# An antibody Fv against the MSP domain of D2007.2

The target was the MSP domain of the uncharacterized *Caenorhabditis elegans* protein D2007.2: GVTVIPRVARFSIEGGLSTHTLMNHSDNRIAVKITCSDNNMYRVTPVYATVEPGQSLPLHIARITSDLIKRDRLCVNILEADGNKEAREIFKKNANTRAPASINMALEA

The starting binder was an antibody Fv: VH: QITLKESGPTLVKPTQTLTLTCTFSGFSSRPSAFIISWIRQPPGKALEWLASILSTDQKYYNPSLKSRLTVTKDTSKNQVVLTMTNMDPVDTATYYCARVTNPGLDYWGQGTLVTVSS VL: DIQMTQSPSSLSTSVGDRVTITCRASQDLYSFLAWYQQKPGKAPKLLIYDASNLQSGVASRFSGSGSGTDFTFTISSLQPEDVATYFCQQNVGFTQTFGQGTKLEIK

Predicted starting complex, target first:
Amino acid sequence: GVTVIPRVARFSIEGGLSTHTLMNHSDNRIAVKITCSDNNMYRVTPVYATVEPGQSLPLHIARITSDLIKRDRLCVNILEADGNKEAREIFKKNANTRAPASINMALEA
Amino acid sequence: QITLKESGPTLVKPTQTLTLTCTFSGFSSRPSAFIISWIRQPPGKALEWLASILSTDQKYYNPSLKSRLTVTKDTSKNQVVLTMTNMDPVDTATYYCARVTNPGLDYWGQGTLVTVSS
Amino acid sequence: DIQMTQSPSSLSTSVGDRVTITCRASQDLYSFLAWYQQKPGKAPKLLIYDASNLQSGVASRFSGSGSGTDFTFTISSLQPEDVATYFCQQNVGFTQTFGQGTKLEIK
């Protein structure tokens, strides 16, 4: 499996940075694509990545300064990675053929 | 097959330092990605989280006990070690290590009772 | 720091009865709450995760519901082997907080 911790990112209206860890517990190389409900408010790094079995990936979420208070979410989309292909390519090739596994994260200001 | 096992002394005198080792196995592949938590439970009482350590060496401590706790790992031995200083009779409890995933604490050790008395 | 309050602290009821246990959090947990069963002398066992999802191998008479700060754990028809203490646990951040437990007994 795959685990993300923590699954909640908390921010003030001043914005800032939240750091999270994605861990690949599985025996398979994975491709990750991170989508956000508000790409103007939040910047996520990385958006695409591959993670080897037993390895971890730091996720960084930055929020801009804004008085707008609302609930948002990130989705960590996961596919098994084929060979040495890049994550972006894997998600592009499988866009209509495989539903990725997902881990939902909450963004709060 | 996933297993965790706590080992260490079962009797400690007041003011002494407790050192417990969690040995785990059966996690997926090499090197293992893991999050391990230490949790204690005084007889007949609630569970209390003590500390967590990730395979990345990130560490988190219960704020009320932070000054007394140290958690470390030895990835090559599949071990996590908890150290708790200045033990007192109120620290008598069963101590567990458990694996953390997004579902929760999905695998636990059997626990080890640590008694603190003169 | 997130406080977790369970209700009731103990419960005695009959085989076949519906059991309901509640857990209230001091902060929004979204759905990131788990329920555990602990039998005497044993480590806790994960039953329900993310408020309502049944862990693999767990009997379907167990269920969970709720979101935000209020959560409910239900046993639809109590069986003799369900005698245990039940705990909720928040899984929101890096800290882990447990409810104080509900001791369930059969009359």
């Amino acid at each position: 499996g795959v685990t993300v911790i923590p699954r909640v990112a908390r921010f003030s209206i001043e914005g800032g940075l939240s750091t999270h860890t994605l861990m690949n517990h599985s025996d398979n190389r994975i491709a990750v694509k991170i989508t956000c409900s508000d790409n103007n408010m939040y910047r996520v790094t990385p958006v695409y990545a591959t993670v080897e079995p037993g390895q971890s990936l730091p996720l960084h979420i930055a929020r801009i300064t804004s008085d707008l208070i609302k609930r948002d979410r990130l989705c960590v989309n996961i596919l098994e990675a084929d060979g040495n292909k890049e994550a972006r390519e894997i998600f592009k090739k499988n866009a209509n053929t495989r539903a990725p596994a997902s881990i939902n994260m909450a963004l709060e200001a | 097959q996933i297993t965790l096992k706590e080992s260490g002394p079962t009797l400690v005198k007041p003011t002494q330092t407790l050192t417990l080792t969690c040995t785990f196995s059966g996690f997926s592949s090499r090197p293992s990605a893991f999050i391990i938590s230490w949790i204690r439970q005084p007889p007949g009482k609630a569970l209390e989280w003590l500390a967590s350590i990730l395979s990345t060496d990130q560490k988190y401590y219960n704020p009320s006990l932070k000054s007394r706790l140290t958690v470390t790992k030895d990835t090559s031995k599949n071990q996590v070690v908890l150290t708790m200083t200045n033990m007192d009779p109120v620290d008598t409890a069963t101590y567990y290590c458990a694996r953390v995933t997004n579902p929760g604490l999905d695998y636990w050790g059997q626990g080890t009772l640590v008694t603190v008395s003169s | 720091d997130i406080q977790m309050t369970q209700s009731p602290s103990s419960l005695s009821t009959s085989v076949g009865d519906r059991v309901t246990i509640t857990c209230r959090a001091s902060q929004d947990l979204y759905s990131f709450l788990a329920w555990y069963q602990q039998k005497p002398g044993k480590a806790p066992k994960l039953l329900i995760y993310d408020a309502s999802n049944l862990q693999s191998g767990v009997a379907s008479r167990f269920s969970g519901s709720g979101s935000g700060t209020d959560f409910t754990f239900t046993i639809s028809s109590l069986q003799p082997e369900d005698v245990a203490t039940y705990f909720c646990q928040q899984n929101v951040g890096f800290t882990q907080t447990f409810g104080q437990g509900t001791k369930l007994e059969i009359k």

Every structure and outcome described here was computed, and none was measured. Numbering is sequential along each chain. The prefixes H: and L: mark the binder's heavy and light chains, and unprefixed residues belong to the target.

## The site

The site spanned several strands and adjoining loops. H:Ala33, H:Ile35 and H:Leu54 gathered around Met23, with H:Ile35 also reaching Ile5. H:Gln58 hydrogen-bonded to Thr21, and H:Asn102 to the backbone of Val4. In the light chain, L:Asp50 formed a salt bridge with Arg7, while L:Tyr30, L:Phe32 and L:Val92 lay against Val8.

Each trial was built on and compared with the best design so far, called the reference.

## Trial 1: H:Phe34→Tyr, H:Gln58→Arg and L:Phe94→Lys

Given these three substitutions, the model expected greatly diminished binding. In the reference, H:Phe34 had grazed Met23 and His25, H:Gln58 had bonded to Thr21, and L:Phe94 had covered Ile5 and Pro6. The variant could not be placed reliably on the target, so its contacts could not explain the loss.

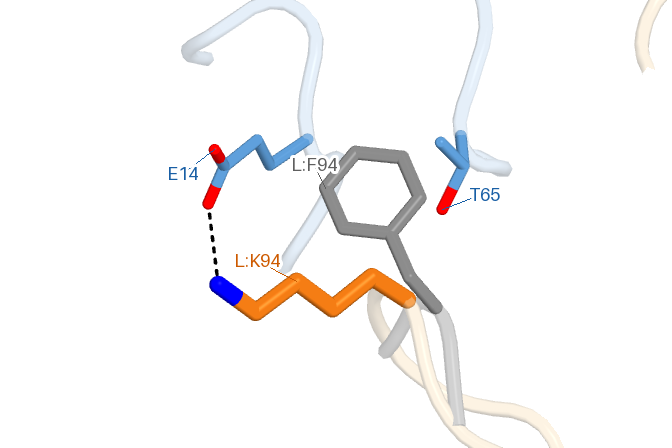
L:Phe94→Lys with Glu14 and Thr65, the old binder laid onto the new pose (old side chain gray, new one orange, target residues blue). Dashes in these pictures mark polar contacts in a single prediction; the text counts only contacts that most of the models share.

## Trial 2: L:Phe94→Thr

With L:Phe94→Thr applied, predicted binding was enhanced. The smaller side chain in CDR-L3 gave up Ile5 but stayed against Pro6, and L:Phe32 gained contact with Asn104. Removing the bulky ring may have let the light chain settle more comfortably. This design became the reference.

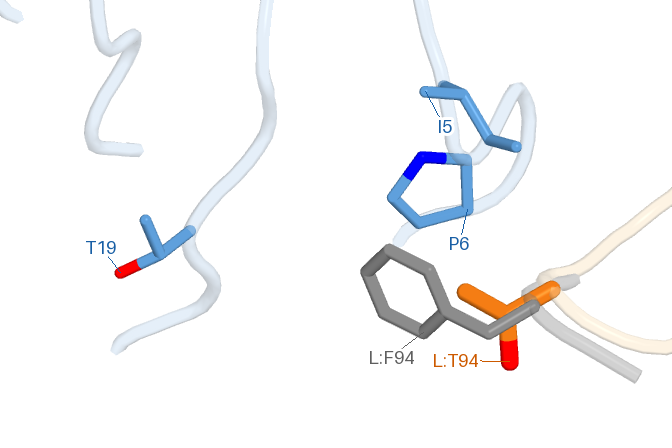
L:Phe94→Thr with Ile5, Pro6 and Thr19.

## Trial 3: H:Ser29→Arg

With H:Ser29→Arg in place, modelled binding was about the same as for the reference. There, this CDR-H1 serine had only brushed Asp27 and Pro53. Arginine hydrogen-bonded to Asp27 through its backbone, but its charged group formed no salt bridge, which may explain the lack of benefit. Serine was retained.

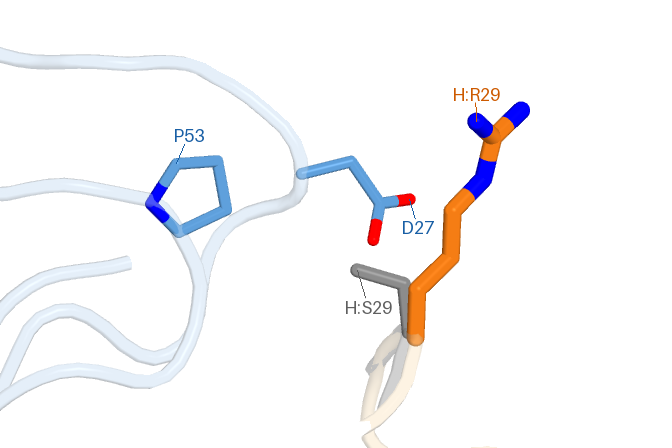
H:Ser29→Arg with Asp27 and Pro53.

## Trial 4: H:Ser32→His, H:Ala33→Gln and H:Phe34→Arg

These CDR-H1 substitutions together were predicted to hurt binding severely. H:Ala33 had nestled against Met23, His25 and Gly54, whereas glutamine kept only Gly54. H:His32 found no lasting partner, and H:Arg34 engaged His25 and formed a salt bridge with Asp27. H:Ile35 lost Ile5, and H:Leu54 moved from Thr21 to Ile5. The new polar contacts apparently could not repay the disturbed packing, and the variant was dropped.

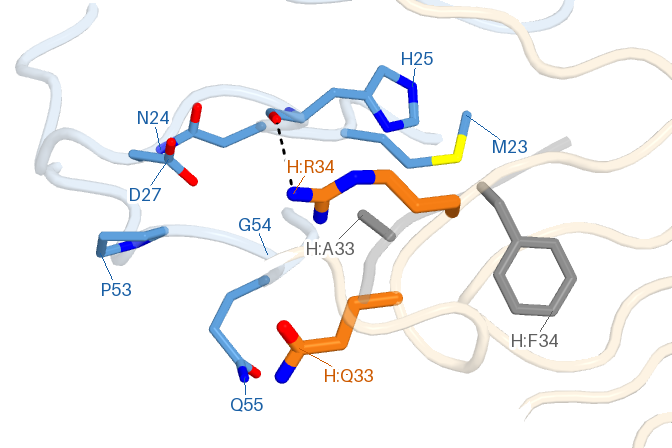
H:Ala33→Gln and H:Phe34→Arg with Met23, His25, Asp27 and Gly54.

## Trial 5: L:Asn91→Gln

Given L:Asn91→Gln, the model expected essentially unaltered binding. Either amide at this CDR-L3 position merely skirted Arg7, so the extra methylene seemed to offer little. Elsewhere, H:Thr101 gained a backbone hydrogen bond with Val2 and L:Phe32 reached Ala106, while H:Leu54 left Thr21. The reference stood.

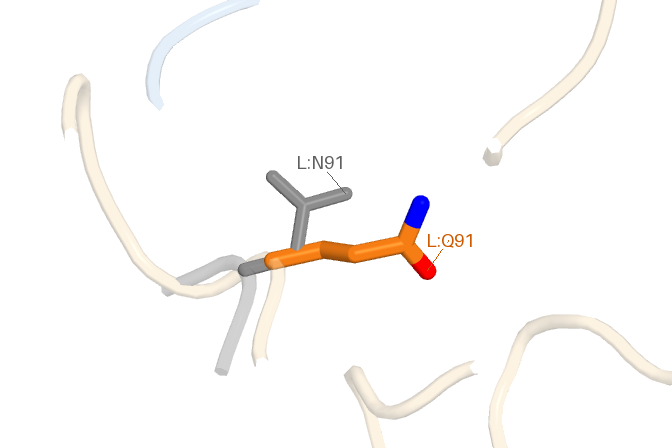
L:Asn91→Gln, with no target residue near enough to be drawn.

## Trial 6: L:Asp50→Gln

With L:Asp50→Gln applied, computed binding was sharply reduced. Glutamine still lay against Arg7, but a neutral amide could not preserve the CDR-L2 salt bridge. H:Ala33 also lost Met23, H:Ile35 lost Ile5 and L:Phe32 lost Asn104, although CDR-H1 gained some loop contacts. As the only substitution, it pointed to the charge pair with Arg7 as an anchor. Aspartate stayed.

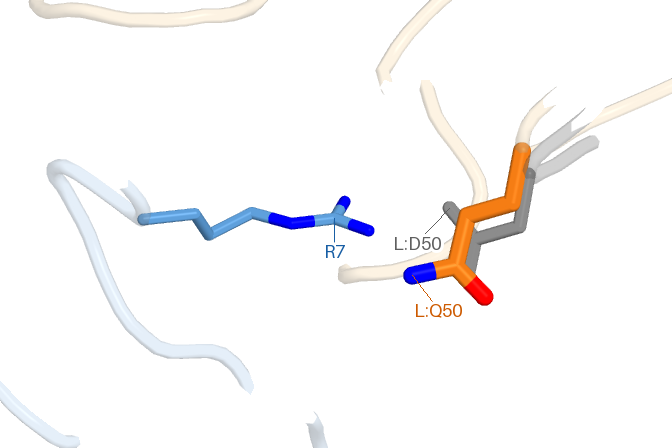
L:Asp50→Gln with Arg7.

## Trial 7: H:Ser32→Asn, H:Ala33→Leu and L:Gln27→Trp

With these substitutions in place, predicted binding was weaker than for the reference. H:Leu33 kept alanine's partners and added Asn24 and Gln55. H:Asn32 made no stable contact, and L:Trp27, like the glutamine before it, scarcely reached Arg10. H:Arg30 gained a salt bridge with Asp27, while H:Leu54 lost Thr21. The mostly richer contacts did not explain the decline, and nothing was carried forward.

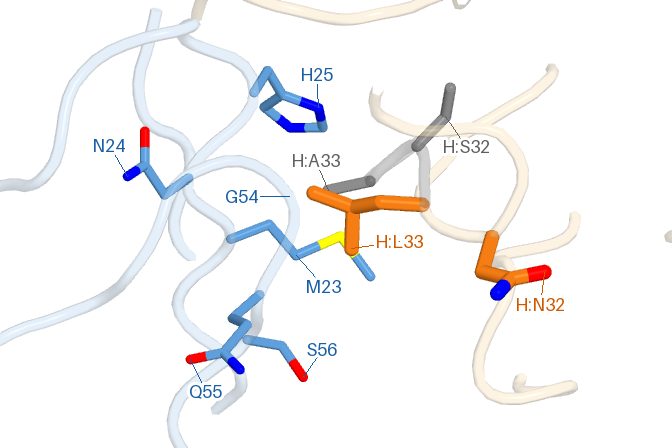
H:Ala33→Leu and H:Ser32→Asn with Met23, Asn24, His25, Gly54 and Gln55.

## Trial 8: H:Arg30→Lys and L:Val92→Ala

This pair was predicted to help binding. Neither H:Arg30 nor its replacement held a steady contact. L:Val92 had rested on Val8 and shared a backbone hydrogen bond with it, whereas alanine bonded to the backbone of Arg7. H:Tyr60 also came against Ile5. A smaller side chain may have eased the approach of CDR-L3, though neither substitution was tested alone. Both entered the reference.

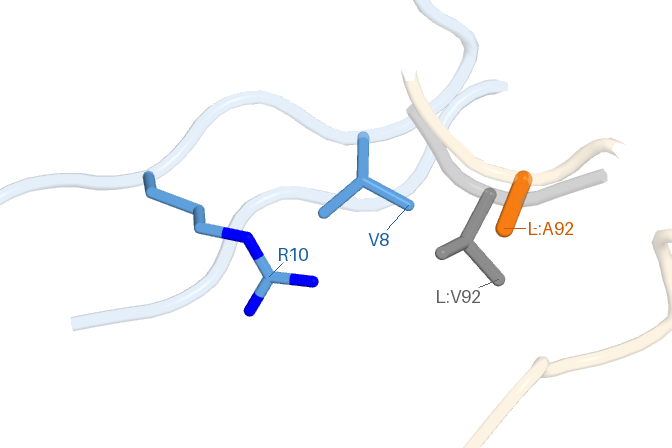
L:Val92→Ala with Val8 and Arg10.

## Trial 9: H:Phe34→Tyr, H:Tyr60→His and L:Gln96→Phe

Given these substitutions, the model expected binding to remain much as it was. H:Tyr34 stayed at the fringe of Met23 and His25. H:His60 lost the tyrosine's contact with Ile5, while L:Phe96 reached that residue from a previously unengaged position. Trading one aromatic partner of Ile5 for another may have cancelled out. The reference was unchanged.

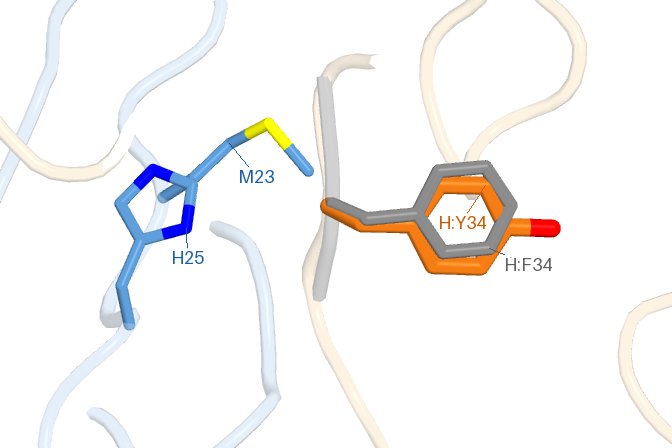
H:Phe34→Tyr with Met23 and His25.

## Trial 10: H:Pro103→Arg

With H:Pro103→Arg applied, predicted binding was maintained. The CDR-H3 proline had lightly touched Thr3 and Arg7, and arginine found no consistent partner, suggesting that this side chain contributed little. Among other shifts, H:Pro31 met Pro53 and Gly54, and H:Ile35 exchanged Ile5 and His25 for Thr3. Proline was kept.

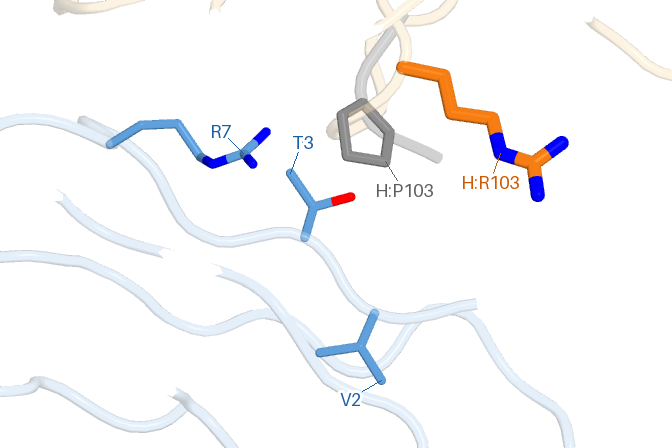
H:Pro103→Arg with Val2, Thr3 and Arg7.

## Trial 11: H:Pro31→His and L:Asp50→Glu

With both substitutions in place, modelled binding was weaker than for the reference. L:Glu50 preserved the salt bridge with Arg7. H:His31, replacing a marginal proline, hydrogen-bonded to Asp27 and the backbone of His25, and its neighbours bonded to Gly54. However, H:Ile35 lost Ile5 and His25, and H:Gln58 lost Thr21. Either a rearranged CDR-H1 or the longer acid could have displaced these contacts. Neither substitution was kept.

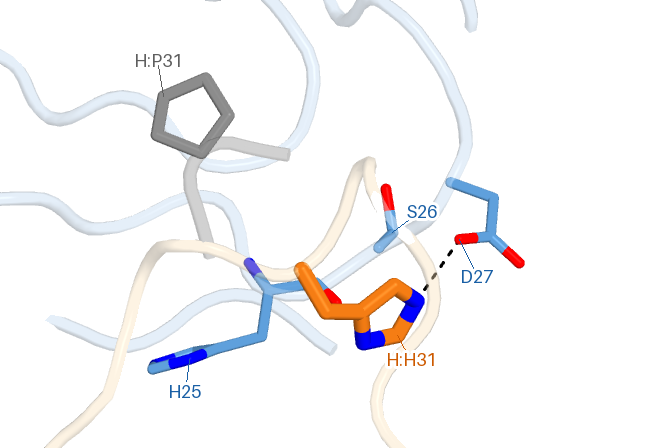
H:Pro31→His with His25, Ser26 and Asp27, the old binder laid onto the new pose.

## Trial 12: H:Lys30→Arg, H:Phe34→Tyr and H:Gln58→Arg

This combination seemed not to matter for predicted binding. H:Arg30 formed a salt bridge with Asp27 that lysine had lacked, and H:Tyr34 remained peripheral. H:Arg58 surrendered the hydrogen bond to Thr21 and only grazed Thr19, while H:Leu54 replaced H:Ile35 against Ile5. Gains and losses may have balanced, and the reference stood. Tolerance of H:Tyr34 and H:Arg58 here cast suspicion on L:Lys94 in trial 1, although the backgrounds differed.

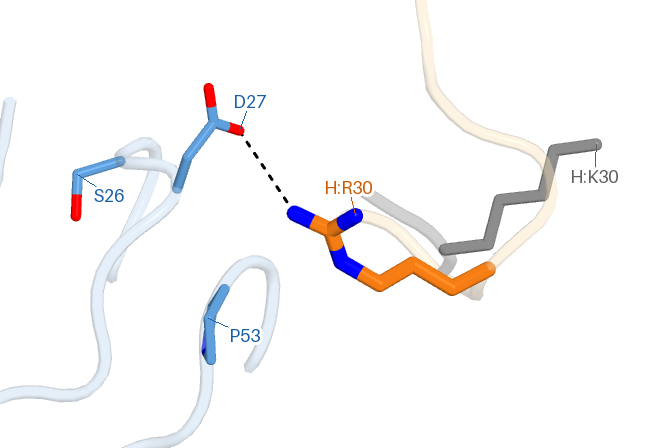
H:Lys30→Arg with Ser26, Asp27 and Pro53.

## Trial 13: H:Ser29→Leu, H:Pro31→Tyr and L:Tyr30→Asp

Given these substitutions, the model expected diminished binding. Both heavy-chain positions had little contact before or after. In CDR-L1, L:Tyr30 had spanned Val8, Arg71 and Ala106 and hydrogen-bonded to Glu108. Aspartate kept Ala106 and formed salt bridges with Arg71 and Arg73, but lost Val8 and Glu108. Charge pairing may have been a poor exchange for the ring, though H:Ile35 also came away from Ile5 and His25. The variant was set aside.

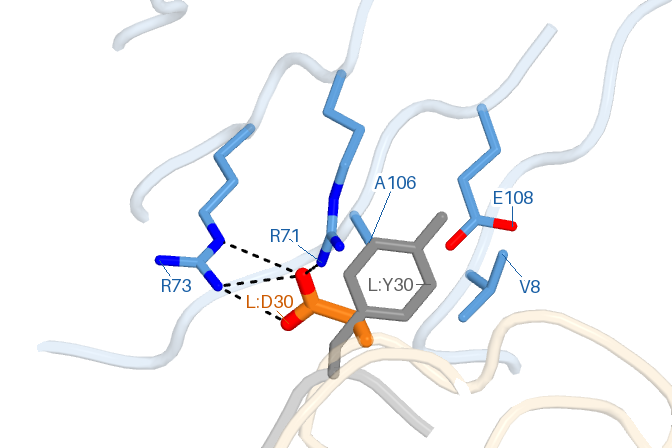
L:Tyr30→Asp with Val8, Arg71, Arg73, Ala106 and Glu108.

## Trial 14: H:Phe34→Tyr, L:Ser31→Glu and L:Gln96→Phe

With these substitutions applied, predicted binding was enhanced. Neither light-chain position had held a steady contact, but now L:Glu31 formed a salt bridge with Arg73 and L:Phe96 lay against Ile5. H:Tyr34 only brushed Met23. L:Tyr30 gained packing against Glu108, and H:Ser28 lost a hydrogen bond to Asp27.

Trial 9 had shared both aromatic substitutions, so the difference plausibly came from the new charge pair, from retaining H:Tyr60, or from both. Unlike trial 13, this design reached Arg73 without sacrificing L:Tyr30. All three substitutions were kept.

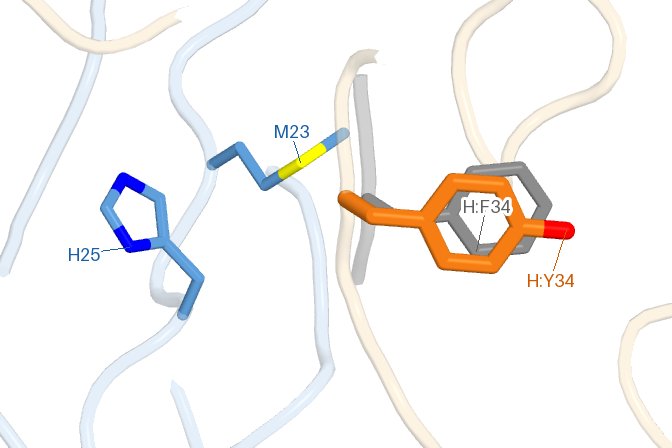
H:Phe34→Tyr with Met23 and His25.

## The final design

The best design overall came from trial 14: VH: QITLKESGPTLVKPTQTLTLTCTFSGFSSKPSAYIISWIRQPPGKALEWLASILSTDQKYYNPSLKSRLTVTKDTSKNQVVLTMTNMDPVDTATYYCARVTNPGLDYWGQGTLVTVSS VL: DIQMTQSPSSLSTSVGDRVTITCRASQDLYEFLAWYQQKPGKAPKLLIYDASNLQSGVASRFSGSGSGTDFTFTISSLQPEDVATYFCQQNAGTTFTFGQGTKLEIK

It carried H:Arg30→Lys, H:Phe34→Tyr, L:Ser31→Glu, L:Val92→Ala, L:Phe94→Thr and L:Gln96→Phe. Its predicted binding was far better than that of the starting Fv, and its interface was modelled with confidence.

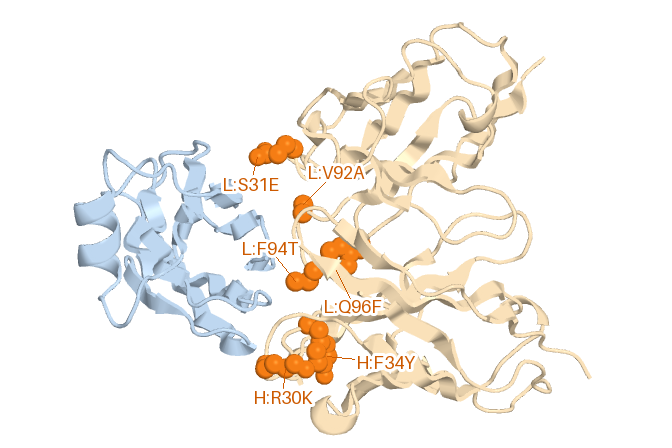
The final complex, with the target pale blue, the binder pale orange and side chains that differ from the start as orange spheres.

## What the target wants from a binder

The predictions favored acidic side chains facing the target's arginines. The clearest case was L:Asp50 at Arg7, joined in the final model by L:Glu31 at Arg73 and L:Asp28 at Arg71. Aromatic rings covered the nonpolar surface, with L:Tyr30 and L:Phe32 over Val8 and L:Phe96 on Ile5. Compact residues suited the stretch from Pro6 to Val8, namely L:Thr94 and, less certainly, L:Ala92. In the heavy chain, the favored design kept the aliphatic H:Ala33, H:Ile35 and H:Leu54 around Met23, with the amides H:Gln58 and H:Asn102 supplying hydrogen bonds.

The predictions argued most directly against neutralizing L:Asp50. Enlarging H:Ala33, replacing L:Tyr30 with an acid and introducing L:Lys94 also looked unfavorable, though each was seen only alongside other substitutions. Extra bonds to Asp27 never accompanied a predicted gain, so new polar contacts appeared most useful where they left the existing packing intact.